The starting design is a 74-residue minibinder that lays its first helix against a mostly helical patch of its target, an acetyltransferase.

Target sequence: MSVGYEAVRKLTAVDLIDGFDCGEPALNLFLQRFALTNQKANSAQTYVCCQDGAVVAFYSLAVGSIDPLVAPARVLKGMARHPVPVMILARLAVDQHHQARGLGKAMLKDALMRTAQAADIAGIRCLLVHAKDDTARRWYEAWEFEPSPTDPYHLFLLLKDLKAMLSG

Starting design: MSPAEQEALAERLNQRFLAFVLALLQADSKEAERRVKRKFRGIFAVIQRAARRLPDNAELQEIHRKFREKMVAQ

Predicted complex (target, then binder):
Amino acid sequence: MSVGYEAVRKLTAVDLIDGFDCGEPALNLFLQRFALTNQKANSAQTYVCCQDGAVVAFYSLAVGSIDPLVAPARVLKGMARHPVPVMILARLAVDQHHQARGLGKAMLKDALMRTAQAADIAGIRCLLVHAKDDTARRWYEAWEFEPSPTDPYHLFLLLKDLKAMLSG
Amino acid sequence: MSPAEQEALAERLNQRFLAFVLALLQADSKEAERRVKRKFRGIFAVIQRAARRLPDNAELQEIHRKFREKMVAQ
Repeated sequence: MSVGYEAVRKLTAVDLIDGFDCGEPALNLFLQRFALTNQKANSAQTYVCCQDGAVVAFYSLAVGSIDPLVAPARVLKGMARHPVPVMILARLAVDQHHQARGLGKAMLKDALMRTAQAADIAGIRCLLVHAKDDTARRWYEAWEFEPSPTDPYHLFLLLKDLKAMLSG
Repeated sequence: MSPAEQEALAERLNQRFLAFVLALLQADSKEAERRVKRKFRGIFAVIQRAARRLPDNAELQEIHRKFREKMVAQ
């Protein structure tokens, strides 16, 4: 983790969020208007990296299920024909002034670790990400996320692979 | 080598490949990336030899291809 950044932890009401700007208005708005509300409602949990009390990066996790028809073959192997239980990495953003410093990689690693922890308690087959564009898609694919056969912007990391990464 | 032995080998080598992927994820500089690539060159050589020895094993070919791509990436 880069010098000057705090450890990743859950967003709180006292964290400074008004200055956050990742260059994507929808992601800025989510942090500013919806992240704490969703956390209070238990619909998504938001994790942040801060510098001097200000949020400089965040991601959100939620649980969900997906239709087997949209999942890659490796995700389905050995599964009954039921909705597939997943962890969703719903959003991942880094402030423009803090980009290209490894924060995105650190946030993704933190999300992998928390997914493994959650999977020790409840059934989670894979981590699902939604890439907003081709740059994000290629970034996740370089880290061995596998695209959905029906939507190349929905990418999966099988829990078995995620755990092998972390234990290795 | 039997099919069962090939499957076990491919699983072990895939786990080593994924450890390499995570180590790259953790690298926070170009120098750290180069150190990771040097650390994993021995494992890459093992995977390369296994893929050459077993050319019809599609899983080993894919592991080797992916590892090579990440080793040469800038």

On the binder's helix 1, L18, V21 and L22 gather around target M165, while L24 and L25 rest against target W143. From helix 3, binder K66 and K70 form salt bridges with target E144. All structures and binding effects described here are computed predictions, not laboratory measurements.

## Step 1

Q: In helix 1, N14 grazes target D161, L18 contacts target E144, D161 and M165, and V21 meets target W143, E144 and M165. What does N14R+L18I+V21Y do?

A: The variant is predicted to bind worse than the start. It has no reliable placement on the target, and no single replacement can be blamed.

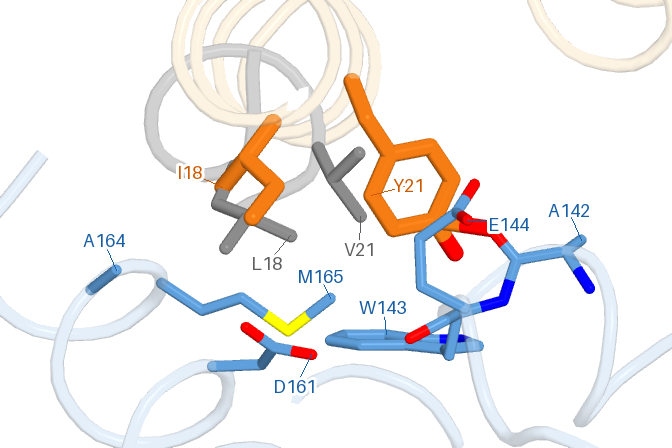
V21Y and L18I near target W143, E144, D161 and M165, with old side chains gray, new ones orange and target residues blue. Here and below, any dashes link polar atoms that lie close in one sampled model; the text follows the consensus of the predictions, so the two can differ.

## Step 2

Q: Binder L18 and L22 share target M165, L22 also reaches target L166, and L25 lies against target K105, K109 and W143. How does L18I+L22V+L25Q fare?

A: The modelled interface deteriorates, so the start is kept. The binder's position is uncertain. Losing three leucines may spoil the nonpolar fit, but their effects cannot be separated.

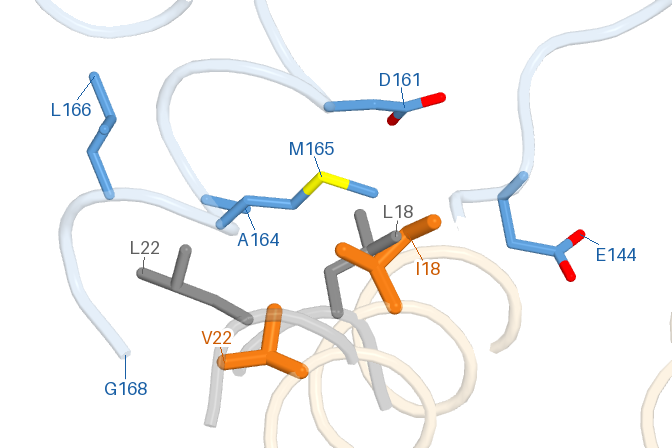
L18I and L22V beside target E144, D161, M165 and L166.

## Step 3

Q: What about L25E alone, at the leucine touching target K105, K109 and W143?

A: It is predicted to bind worse than the start, with no dependable bound structure. Despite the nearby lysines, glutamate may bring its charge too close to nonpolar surface, where shedding water is costly.

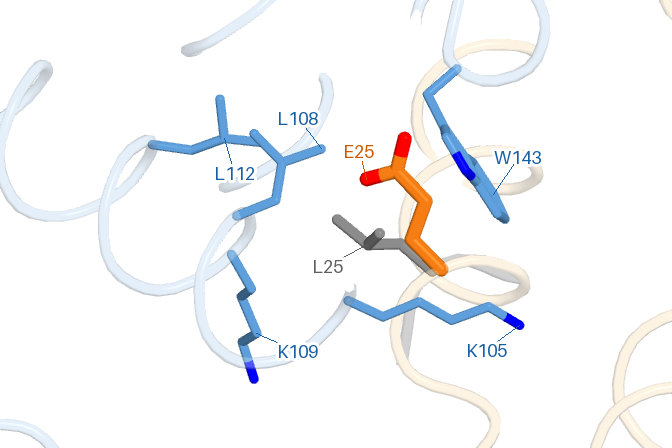
L25E laid onto the earlier design's pose, among target K105, L108, K109, L112 and W143.

## Step 4

Q: Binder A27, in the loop after helix 1, only brushes target K105. What follows from A27W?

A: Relative to the start, the modelled interface deteriorates. The variant cannot be placed with confidence, so contacts offer no explanation.

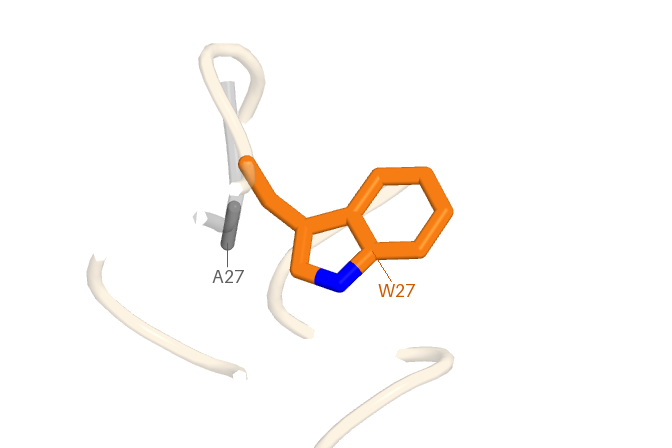
A27W, with no target residue near enough to draw.

## Step 5

Q: How does A27R fare at that same alanine on the fringe of target K105?

A: Predicted binding is about the same, and the start remains the best design so far. Arginine also just skims K105. Binder L25 gains target A142 while Q26 loses target K109. The loop evidently has room for a long, charged side chain.

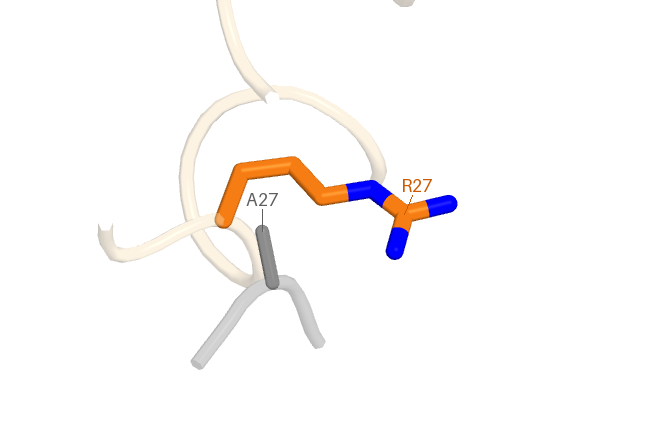
A27R, with no target residue within drawing range.

## Step 6

Q: L22, on helix 1, leans on target M165 and L166. What happens with L22F?

A: This design is predicted to bind far better and becomes the best design so far. F22 keeps both contacts and adds target K109 and L112. Binder L25 reaches target L108, and the backbones of L24 and A27 hydrogen-bond to target K105. The larger ring probably fills a nonpolar space between two target helices and helps seat its neighbours.

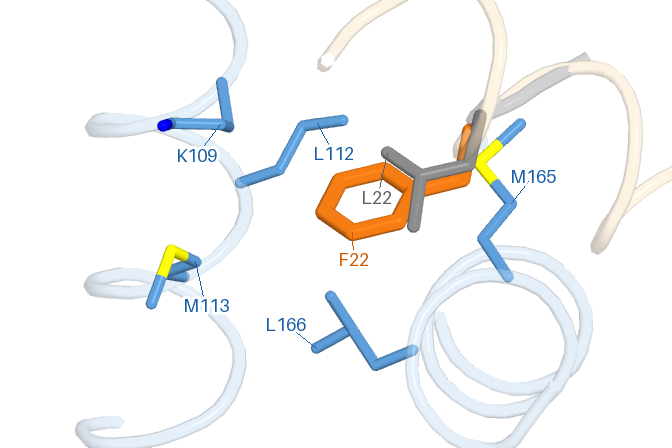
L22F among target K109, L112, M113, M165 and L166.

## Step 7

Q: With F22 in place, what does Q15T do to a helix 1 residue resting on target A164?

A: The modelled interface is essentially unchanged, and the replacement is not kept. Threonine also touches A164, suggesting that this contact does not need glutamine's length.

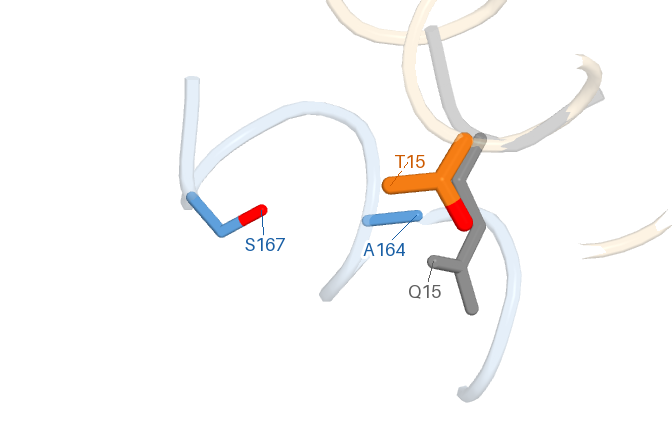
Q15T beside target A164 and S167.

## Step 8

Q: Along helix 1, Q15 touches target A164, A19 target G168, and V21 target W143 and E144. What comes of Q15D+A19Y+V21F?

A: The combination is predicted to bind far worse than the L22F design. No trustworthy pose emerges. Two new rings could crowd the interface, although the aspartate may also contribute.

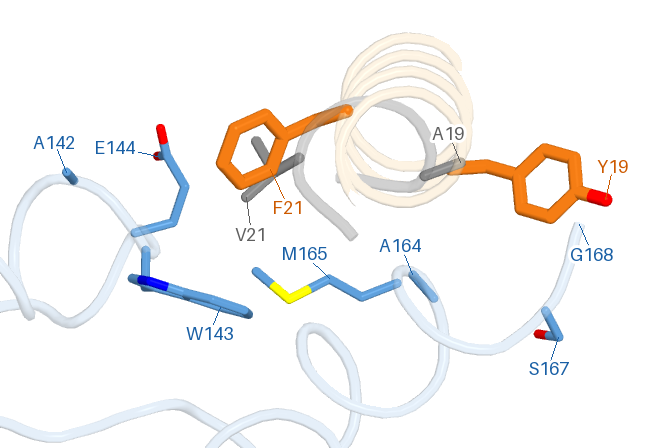
V21F and A19Y near target W143, E144, M165 and G168.

## Step 9

Q: Binder L18 nestles among target E144, D161, A164 and M165. What is the effect of L18Y?

A: The modelled interface deteriorates against the L22F design. Tyrosine keeps the other partners but loses A164. Binder N14 gains a hydrogen bond to target D161, yet L24 loses target K105 and W143. The ring may fit this site less well than leucine, disturbing contacts further along the helix.

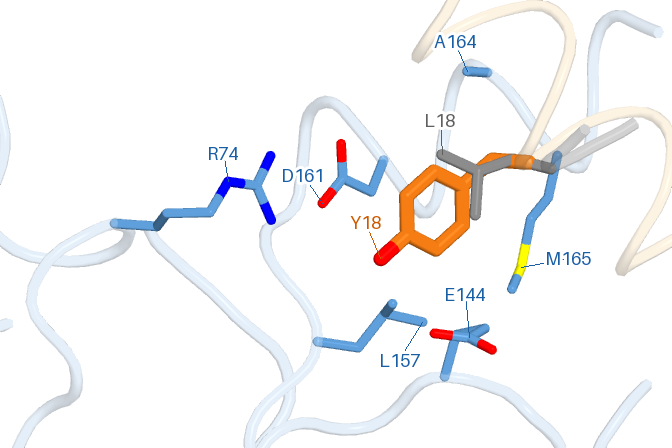
L18Y with target E144, L157, D161, A164 and M165.

## Step 10

Q: F17, on helix 1, lies against E144 in a target loop. How does F17R fare?

A: The modelled interface improves, and F17R joins L22F in the best design so far. R17 forms a salt bridge with E144, while binder K66 stops packing against it. A positive charge probably suits this acidic partner better than a nonpolar ring does.

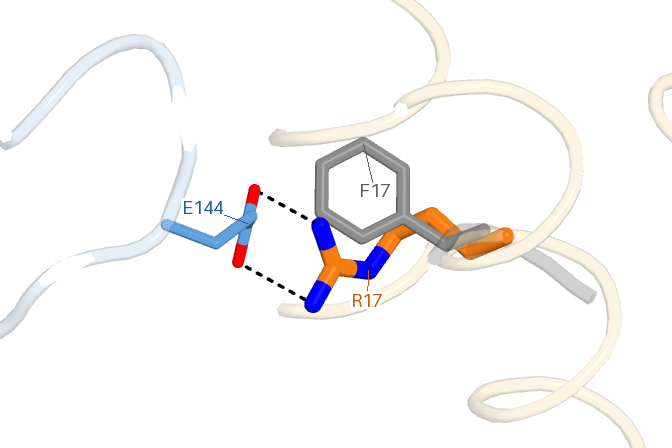
F17R beside target E144.

## Step 11

Q: Binder L25 now contacts target K105, L108, K109 and W143. What does L25R do?

A: Predicted binding holds about level, so leucine stays. R25 lies against target A142 and W143, and its backbone hydrogen-bonds to target K105, amid gains and losses nearby. Unlike glutamate, arginine may be long enough to supply nonpolar contact while keeping its charge exposed.

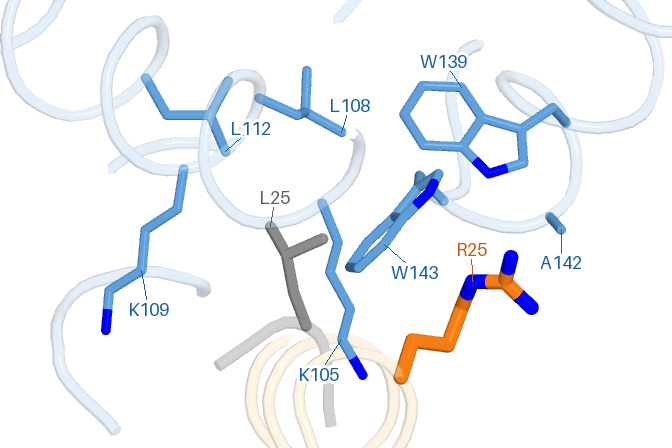
L25R among target K105, L108, K109, A142 and W143.

## Step 12

Q: What happens when L18H replaces the leucine surrounded by target E144, D161, A164 and M165?

A: The variant is predicted to bind far worse than the F17R+L22F design, and its placement is unreliable. As with tyrosine, a flat ring bearing polar atoms seems a poor substitute for leucine.

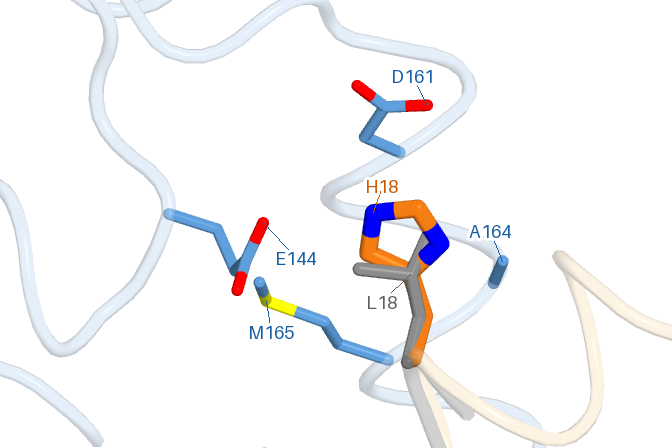
L18H near target E144, D161, A164 and M165.

## Step 13

Q: The backbone of binder loop residue A27 now hydrogen-bonds to target K105. What follows from A27L?

A: The modelled interface deteriorates sharply, so alanine stays. Binder positions 24 and 27 both lose their backbone bonds to K105, and L25 loses target L108. Since arginine is tolerated earlier and tryptophan is not, bulky hydrophobic groups may unsettle this loop.

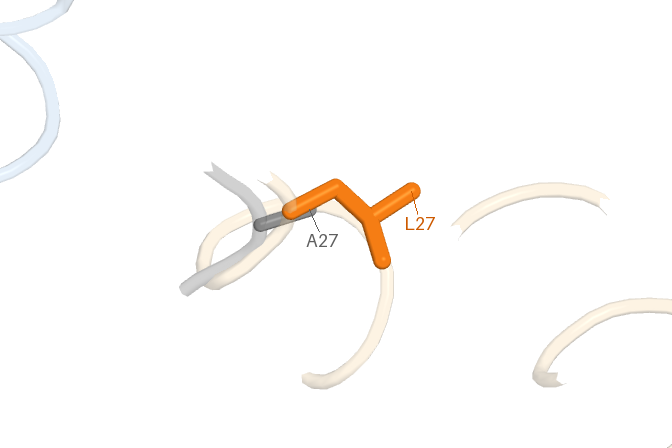
A27L, with no target residue close enough to show.

## Step 14

Q: Binder L18 touches target E144, D161, A164 and M165, F22 spans target K109, L112, M165 and L166, and Q26 meets target K109. How does L18R+F22Q+Q26D fare?

A: It is predicted to bind far worse than the best design so far. The binder shifts, R18 has no lasting contact, and Q22 merely skims target residues 164 to 168. D26 forms a salt bridge with K109, apparently too little to offset the lost hydrophobic contact.

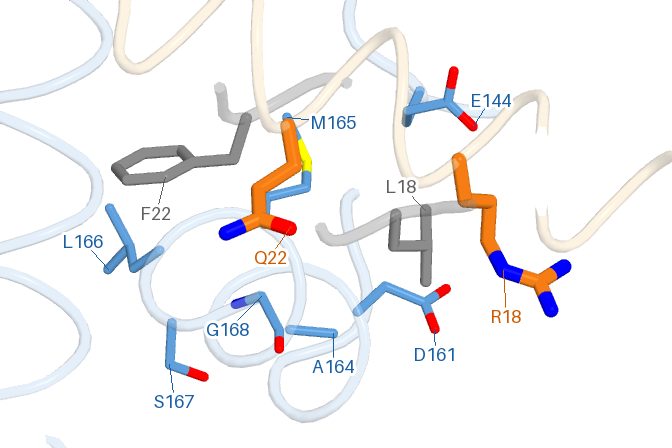
F22Q and L18R near target E144, D161, A164, M165 and L166.

## Step 15

Q: What does F22N do alone, where the ring touches target K109, L112, M165 and L166?

A: The modelled interface deteriorates greatly, and F22 is retained. N22 reaches only target M165 and G168, and binder L25 loses target L108, although Q26 gains a hydrogen bond to target K109. Asparagine is probably too small and polar to bridge the two target helices.

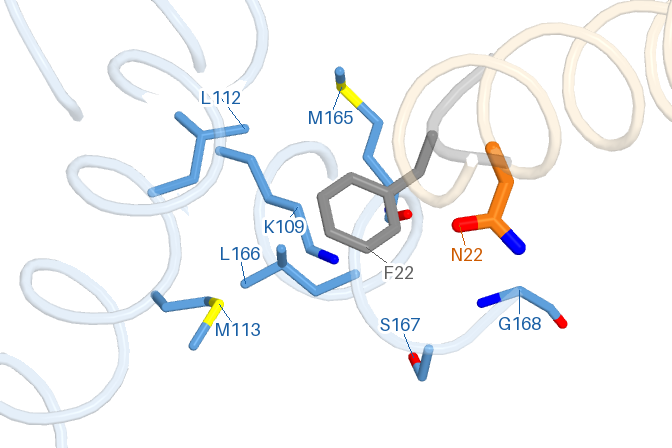
F22N among target K109, L112, M165, L166 and G168.

## Step 16

Q: On helix 1, Q15 touches target A164 and A19 touches target G168, while R68 on helix 3 has no persistent target partner. What comes of Q15T+A19Q+R68E?

A: The trio is predicted to bind better and is carried forward. T15 keeps A164, Q19 keeps G168 and adds a hydrogen bond to target S167, and E68 still lacks a steady partner. The new bond is a plausible contributor, but neither A19Q nor R68E is tested alone, so the credit belongs to the set.

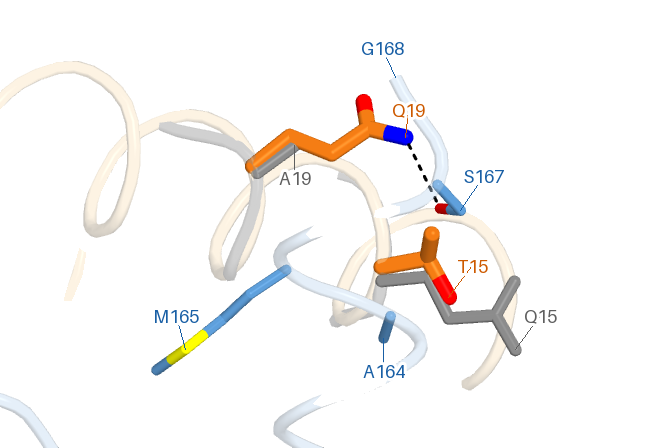
A19Q and Q15T beside target A164, M165, S167 and G168.

## Step 17

Q: V21, on helix 1, sits against target W143 and E144. What is the effect of V21N?

A: Against the best design so far, the modelled interface deteriorates severely. N21 hydrogen-bonds to target E144 and the backbone of target A142, but binder F22 loses target L112, and L24 loses target K105 and W143. The new bonds probably cannot repay the cost of burying an amide and giving up valine's nonpolar fit.

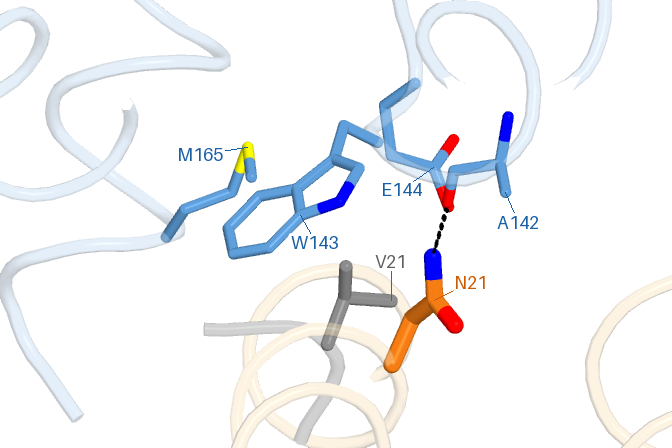
V21N with target A142, W143, E144 and M165.

## The best design and what the target wants

The best design overall carries Q15T+F17R+A19Q+L22F+R68E. It is predicted to bind far better than the start, with a confidently modelled interface.

Final sequence: MSPAEQEALAERLNTRRLQFVFALLQADSKEAERRVKRKFRGIFAVIQRAARRLPDNAELQEIHRKFEEKMVAQ

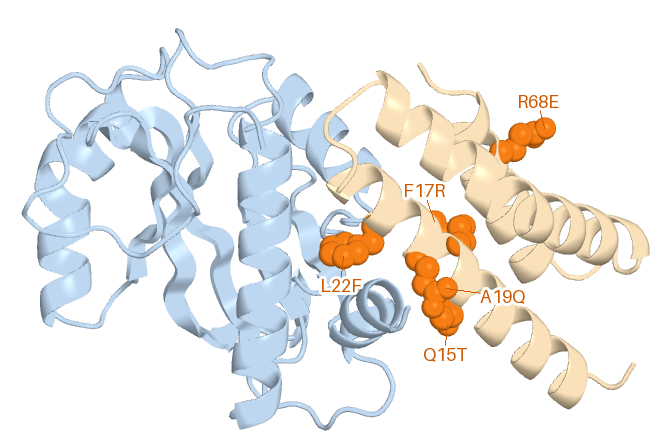
The whole final complex, with the target pale blue, the binder pale orange and side chains that differ from the start as orange spheres.

The predictions favor a hydrophobic stripe on binder helix 1. Phenylalanine at 22 links target K109 and L112 with M165 and L166. Beside it, leucine at 18 fits against target A164 and M165, and valine at 21 and leucine at 24 cover target W143. Position 25 accepts leucine or arginine, probably because both offer a stretch of hydrocarbon.

Around that stripe, the predictions favor polar partners, most clearly arginine at 17 for target E144. The best design also pairs binder Q19 with target S167 and binder E11 with target K160, and presents the backbones of 24 and 27 to target K105. Position 15 takes glutamine or threonine.

They disfavor asparagine at 21 or 22, tyrosine or histidine at 18, glutamate at 25, and bulky hydrophobic residues at 27. In these models, an added hydrogen bond or salt bridge does not make up for losing the nonpolar centre of the interface.